A nanobody on the helices of an FrmR family regulator

The starting design is a nanobody of 114 residues that lies against a helical face of its target, an FrmR family DNA-binding transcriptional regulator from Bacillaceae. All structures here are computed, and every effect comes from comparing predicted interfaces, with nothing measured.

Target sequence: MKYDDNIKNRMKRIQGQISGVLKMMEEEKDCKDVVTQLSAVKSALDRTSALVVSKNLEACIRQADSDENAEKLINEAVNLLVKSR

Starting nanobody: QVQLQESGGGLVQAGGSLRLSCAASGSNVRFLDMGWYRQAPGKQREFVAISQGGIASYAGSVKGRFTISRDNAKNTVYLQMNSLEPEDTAVYYCNVDDIFDMYWGQGTQVTVSA

Folding the sequences together gives this model.
Amino acid sequence: MKYDDNIKNRMKRIQGQISGVLKMMEEEKDCKDVVTQLSAVKSALDRTSALVVSKNLEACIRQADSDENAEKLINEAVNLLVKSR
Amino acid sequence: QVQLQESGGGLVQAGGSLRLSCAASGSNVRFLDMGWYRQAPGKQREFVAISQGGIASYAGSVKGRFTISRDNAKNTVYLQMNSLEPEDTAVYYCNVDDIFDMYWGQGTQVTVSA
């Protein structure tokens, strides 16, 4: 699969947020604040995973040669989203 | 269909401060994450800060010096940049993160002289 700039920039956001959390840990910030930031990272990761699956599904549907094949691809994508939670 | 307009860039001496603004227009923008990236000449665009569900998050390189805030009534995000260093010199881009799309402003130049 080709990963576009939207997906890559979301990964850059996640990378930046993790570097911020690491700095908070080095500065011995309160654990509640660290956990809040970790929750934000997790949410950003979940949204990125959903985007990757959605872009793959869009590409597969555009290439599907029948309604039955498109339905199979949709069901596989839904299963992947459910399992990745 | 989100349109973004940045302002507040300029030339500042090291140790100085600047405040960037980004006004967003479009439907449902108030529910979307808004933030800032930057790109120095010859480098890749990098994350700076984001307001995510009312939670401010920062890259480690700017944490403690930069503060992001948001006025939901005006659909405007602000970046207060303090203790600026020459390494902060870049074009700063406002960003709105809709799950399926990212929207970008035109960018505003920040130049920090030694």
């Amino acid at each position: 699969m080709k990963y576009d700039d939207n997906i890559k920039n979301r990964m850059k956001r996640i990378q930046g947020q993790i570097s911020g959390v690491l700095k908070m840990m080095e500065e011995e910030k309160d654990c509640k604040d660290v956990v809040t930031q970790l929750s934000a990272v997790k949410s950003a990761l979940d949204r990125t995973s959903a985007l990757v699956v959605s872009k793959n599904l869009e590409a597969c549907i555009r290439q599907a040669d029948s309604d039955e094949n498109a339905e199979k691809l949709i069901n596989e994508a839904v299963n992947l989203l459910v399992k990745s939670r | 269909q989100v349109q973004l307009q940045e302002s507040g860039g300029g030339l500042v001496q090291a140790g100085g401060s600047l405040r960037l603004s980004c006004a967003a227009s479009g439907s449902n923008v108030r529910f979307l994450d808004m933030g800032w990236y930057r790109q120095a000449p010859g480098k890749q665009r990098e994350f700076v800060a984001i307001s995510q569900g009312g939670i401010a998050s920062y890259a480690g390189s700017v944490k403690g010096r930069f503060t992001i805030s948001r006025d939901n009534a005006k659909n405007t995000v602000y970046l207060q940049m303090n203790s600026l260093e020459p390494e902060d010199t870049a074009v700063y881009y406002c960003n709105v993160d809709d799950i399926f799309d990212m929207y970008w402003g035109q960018g505003t130049q920040v130049t920090v002289s030694a």

Numbering is sequential along each chain and follows no antibody scheme. Binder D33 in CDR1 forms salt bridges with target R13 and R47, and binder D97 in CDR3 with target R10 and R13. CDR2 reaches target Q17, T36, Q37 and A40, while the framework lies along the helix running from target N9 to M24. Each mutant is built on the best design so far, called the template, and is compared with it.

The binder is first changed by D33→I + A56→P + S57→I + D98→E, and a large impairment of binding is predicted. The mutant has no reliable placement on the target. Isoleucine cannot keep the salt bridges of D33, or the hydrogen bonds from the S57 side chain to target Q17 and Q37. Proline constrains the CDR2 backbone where it bonds to target Q37, while glutamate lengthens a CDR3 residue whose backbone bonds to target R10. The lost polar contacts are a plausible cause, but no single substitution can be blamed.

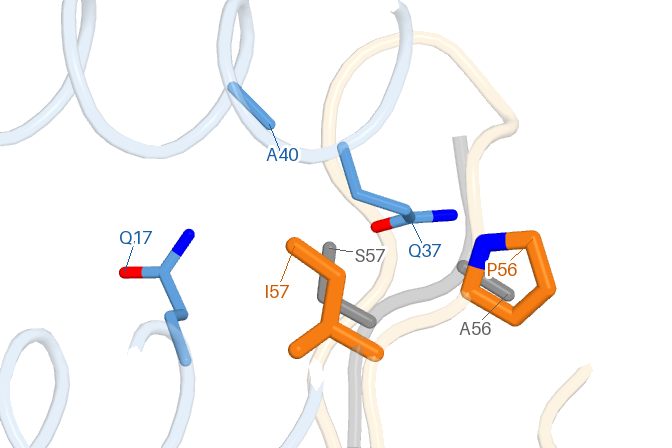
S57→I and A56→P beside target Q17, Q37 and A40, with old side chains in gray, new ones in orange and target residues in blue. Only one of the repeated predictions is pictured each time, with dashes for its possible hydrogen bonds; a bond that most other predictions lack is treated as absent in the text.

Mutant V29→I is predicted to be affinity-lowering. V29, in CDR1, has no lasting contact with the target, yet with one more methylene group the complex is no longer modelled with confidence. The contacts do not explain this; an effect on the shape of the loop is one possibility.

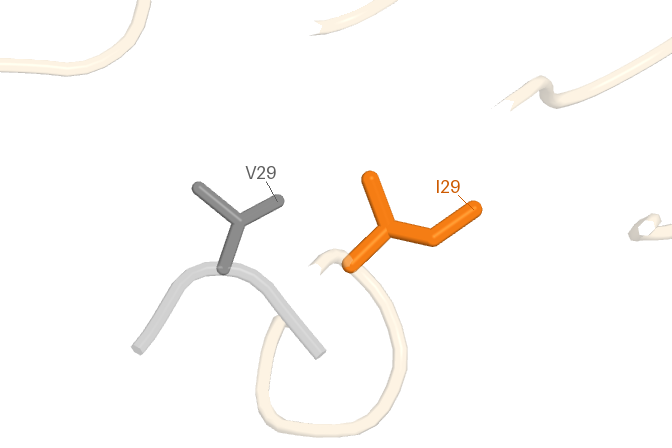
V29→I, with no target residue near enough to be drawn.

Next comes I50→L, which is expected to hurt binding. In the template this CDR2 residue rests against target R13, and in the mutant no dependable binding arrangement emerges. Leucine is as large and as nonpolar as isoleucine but branches one carbon farther from the backbone, so shape may matter beside this arginine.

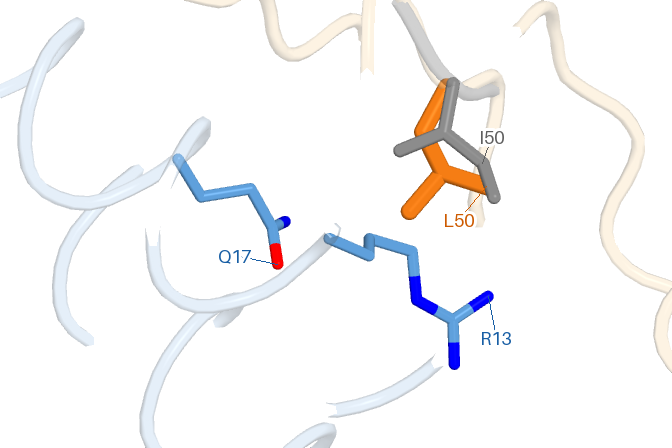
I50→L beside target R13 and Q17.

The A59→T mutant is modelled as binding more strongly than the template. Alanine at this CDR2 position only grazes target G16, S19 and G20. Threonine packs against target G16 and forms a hydrogen bond with target S19. Glycines leave a helix surface open to close approach, and a small branched side chain with a hydroxyl seems well suited to fill that space and reach the nearby serine. T59 enters the template.

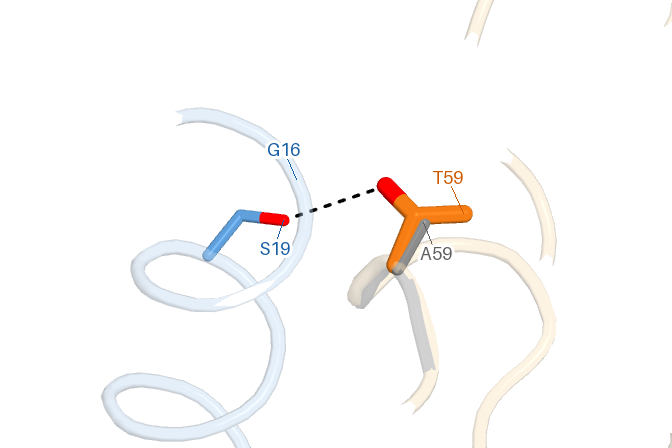
A59→T beside target G16 and S19.

Consider Q52→L + S57→N + T59→N + F100→L. Predicted affinity is greatly lowered, and the position of the binder becomes uncertain. In the template, Q52 hydrogen-bonds to target R13, Q17 and the backbone of A40, which a leucine side chain cannot do. The asparagines remain polar but alter the reach of two short residues that bond to target Q37 and S19. F100, in CDR3, has little contact to lose. The CDR2 changes are therefore the likelier causes, though they cannot be separated.

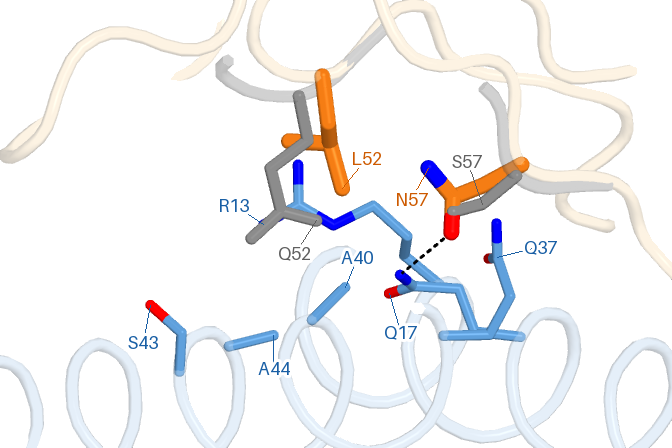
Q52→L and S57→N among target R13, Q17, Q37, A40, S43 and A44.

Relative to the template, D101→N leaves the computed association about the same. Both side chains merely brush target N6 and R10. This CDR3 aspartate makes no salt bridge, which probably explains why its charge can be removed at no evident cost. The template keeps D101.

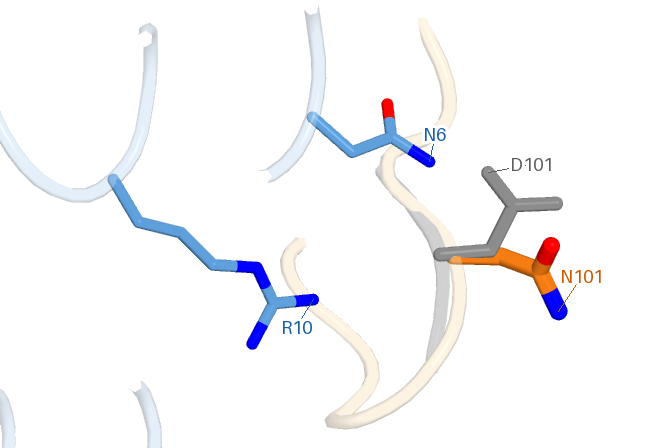
D101→N beside target N6 and R10.

When the binder is changed by N28→D + A56→G + T59→A + I99→G, no net effect on binding is predicted. Position 28 stays clear of the target, and G56 keeps the backbone bond to target Q37. A59 still meets target G16 but cannot bond to S19, and G99 loses the backbone bond to target R10. Elsewhere, binder Q52 gives up two hydrogen bonds and D98 one, while the backbones of binder K63 and F100 gain bonds to target K23 and N6. Gains may offset losses, so this does not show that T59 is dispensable. The template stands.

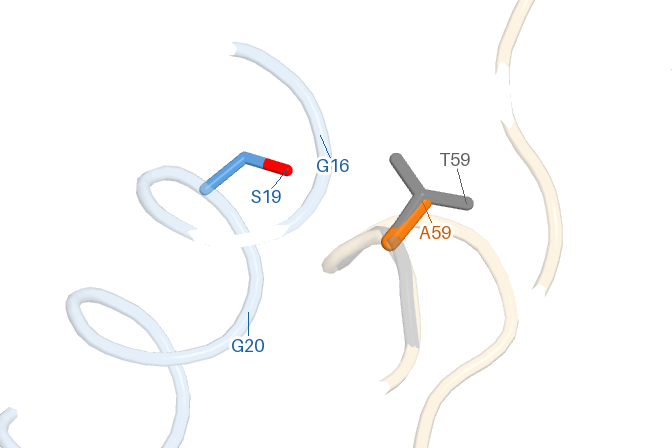
T59→A beside target G16, S19 and G20.

Mutant S57→R is predicted to be sharply affinity-lowering. Serine sits against target Q17 and hydrogen-bonds to target Q37, whereas the arginine mutant finds no convincing fit. A long cationic side chain probably lacks room between these glutamines, and it adds positive charge near a basic surface. Isoleucine and asparagine, also larger than serine, appear here in heavily impaired mutants, but only arginine is tested alone.

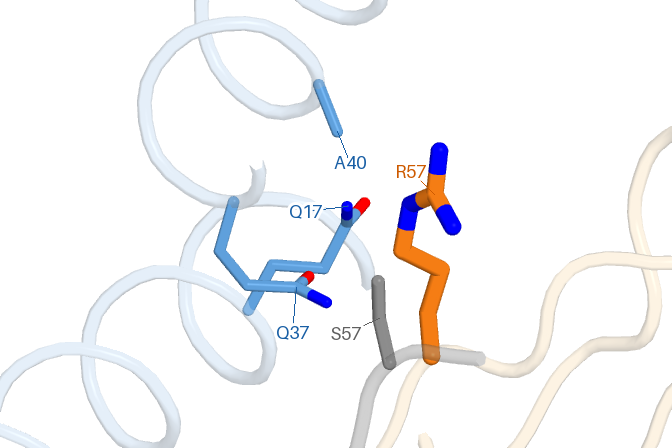
S57→R beside target Q17, Q37 and A40.

Turning to F100→I, binding is expected to be essentially unchanged. Phenylalanine lightly skirts target N6, R10 and L51, while the isoleucine mutant makes a backbone hydrogen bond to target N6. Such a bond needs no particular side chain, and the aromatic ring appears to contribute little. The substitution is not kept.

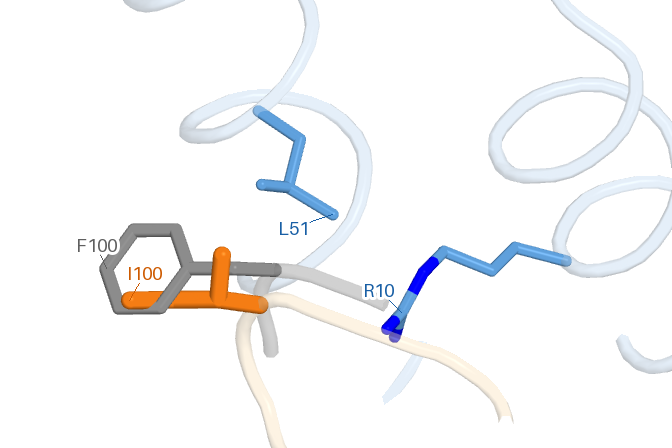
F100→I beside target R10 and L51.

The D33→E mutant is modelled as binding less strongly than the template. Glutamate retains the salt bridges to target R13 and R47, and binder F100 even gains a backbone bond to target N6, so the contacts alone do not account for the decline. The longer, more flexible side chain may hold the same arginines in a less favorable geometry. D33 stays.

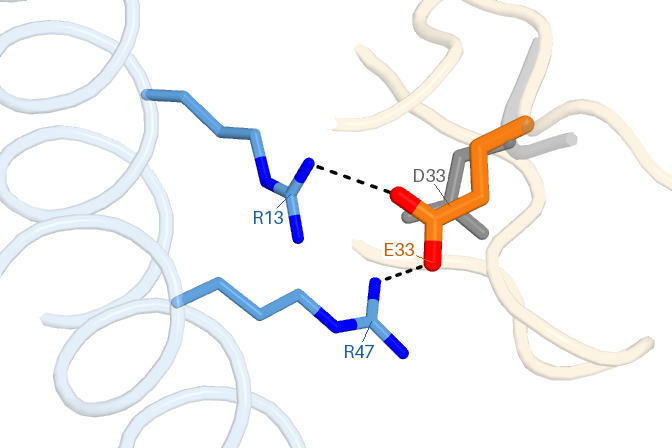
D33→E beside target R13 and R47.

Consider T59→G + D98→E + I99→T + D101→K. Predicted affinity is neither raised nor lowered appreciably. G59 loses touch with the target. E98 and T99 keep their backbone bonds to target R10, T99 also leans on target R47, and K101 stays at the fringe. Binder D33, F47 and I50 gain packing on target R13, K12 and Q17 respectively, while binder F47, G60 and K63 lose contacts with target Q17, S19 and M24. The interface seems to trade one set of contacts for another, and the template is retained.

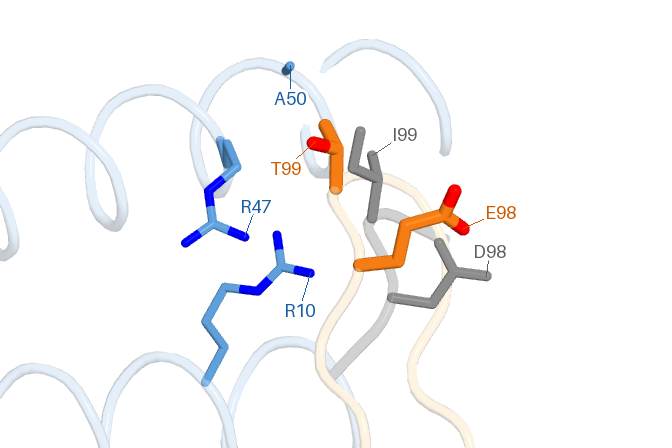
I99→T and D98→E beside target R10, R47 and A50.

The substitution D101→E does not noticeably alter the computed association, and it is not adopted. Like aspartate, glutamate makes only glancing contact with target N6 and R10. The extra reach yields no salt bridge, in keeping with a peripheral position that cares little about charge.

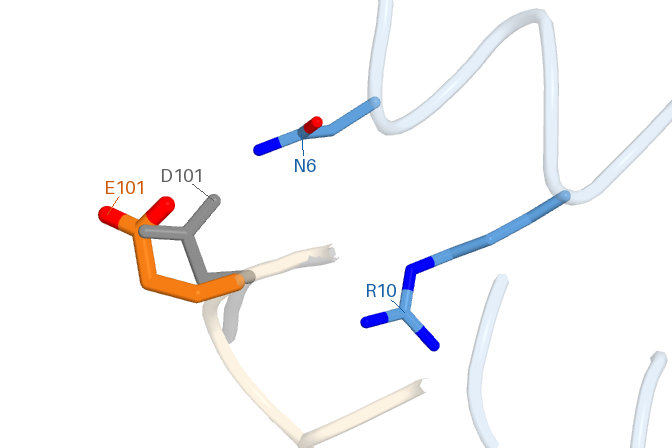
D101→E beside target N6 and R10.

The binder is then changed by I99→K, and the predicted consequence is enhanced binding. Isoleucine makes a backbone hydrogen bond to target R10, whereas lysine hardly meets that residue. The contacts offer no explanation, particularly as a positive charge is being placed near target arginines. A change in how CDR3 settles is possible but unproven. K99 joins the template.

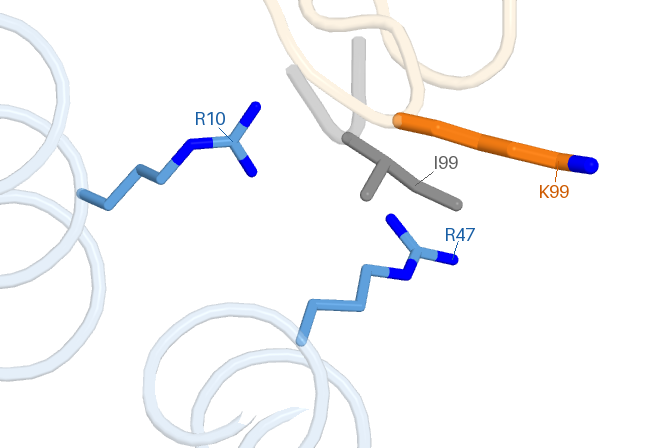
I99→K beside target R10 and R47.

Mutant Q52→R + I55→V + Y58→F + F100→P is predicted to be affinity-lowering. R52 exchanges the bonds to target R13, Q17 and A40 for one to target S43, and brings its positive charge close to target R47. Binder D33 also loses its salt bridge to target R13, and binder M102 its packing on target N9. The other substitutions preserve their contacts: V55 rests on target T36, F58 remains marginal, and P100 keeps the backbone bond to target N6 that the template now has. Repulsion at position 52 is thus the leading suspect, although it is not isolated.

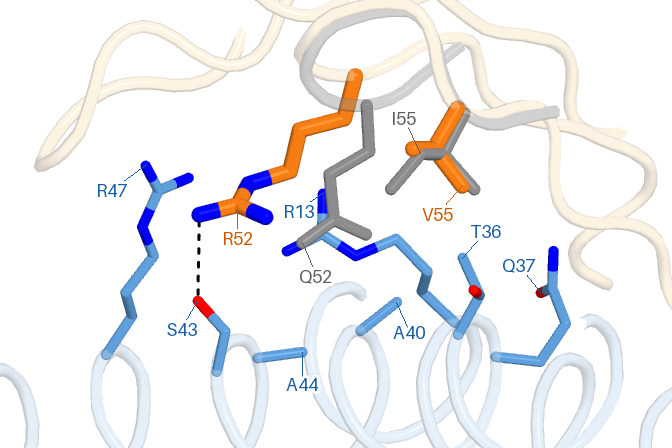
Q52→R and I55→V among target R13, T36, Q37, A40, S43, A44 and R47.

Next is N28→D + I50→V + Q52→E + I55→L, which is expected to help binding. E52 replaces the hydrogen bonds of glutamine with salt bridges to target R13 and R47, the pair already held by binder D33. V50 still packs against target R13 and, unlike the leucine tried earlier, keeps the branch point of isoleucine. L55 stays on target T36, and D28 remains out of contact. Binder Y37 gains packing on target N9, while binder S57 loses a hydrogen bond to target Q17. Charge complementarity at position 52 is the most natural reading, but the gain belongs to the group, and all four substitutions pass into the template.

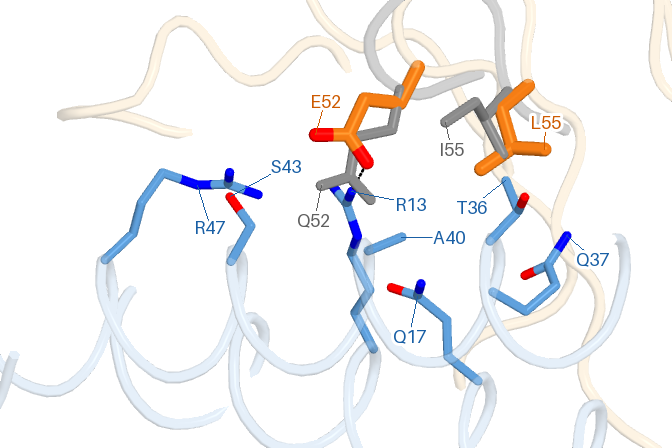
Q52→E and I55→L among target R13, Q17, T36, Q37, A40, S43 and R47.

On this template, the F100→I mutant is modelled as binding about as strongly as its parent. The backbone keeps its hydrogen bond to target N6 and adds one to target R10, with no evident benefit. Again the position seems to act through its main chain, and F100 remains.

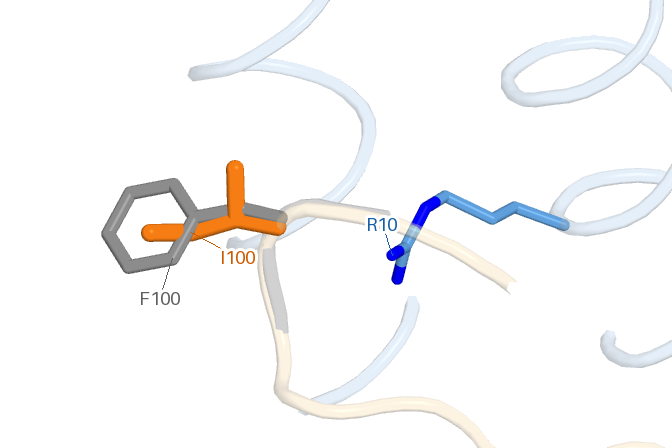
F100→I beside target R10.

Consider L32→Y. Predicted affinity stays about level. Neither side chain at this CDR1 position engages the target steadily, so the ring and hydroxyl find no partner there. Binder F100 gains a backbone bond to target R10, but the template is left as it is.

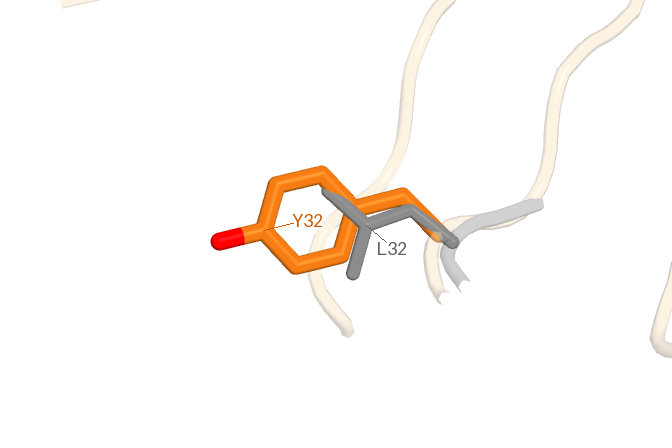
L32→Y, with no target residue near enough to be drawn.

The best design overall differs from the start by N28→D + I50→V + Q52→E + I55→L + A59→T + I99→K. It is predicted to bind far better than the starting nanobody, with moderate confidence in the modelled interface.

Final nanobody: QVQLQESGGGLVQAGGSLRLSCAASGSDVRFLDMGWYRQAPGKQREFVAVSEGGLASYTGSVKGRFTISRDNAKNTVYLQMNSLEPEDTAVYYCNVDDKFDMYWGQGTQVTVSA

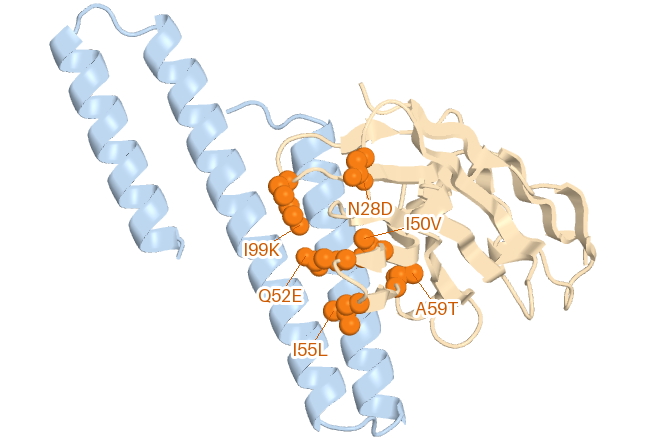
The final complex, with the target in pale blue, the binder in pale orange and the side chains that differ from the start as orange spheres.

The predictions favor a binder that meets target R10, R13 and R47 with carboxylates: aspartate in preference to glutamate at binder position 33, glutamate at 52, and the unvaried D97. Beside them, they favor valine or isoleucine at 50 against target R13, and an aliphatic residue at 55 on target T36. Small hydroxyl side chains suit the close approaches, with serine at 57 by target Q17 and Q37, and threonine at 59 by target G16 and S19. Binder Y37, F47, M102 and W104 supply packing along the helix from target N9 to Q17, though none is tested by substitution.

The predictions disfavor arginine at binder position 57, leucine at 50, isoleucine at 29 and, less certainly, arginine or leucine at 52. Positive charge is not unwelcome everywhere, since binder K99 is favored and packs against target R47 in the final model despite their like charges. Binder positions 32, 100 and 101 accept the single substitutions tried, with little predicted gain or loss.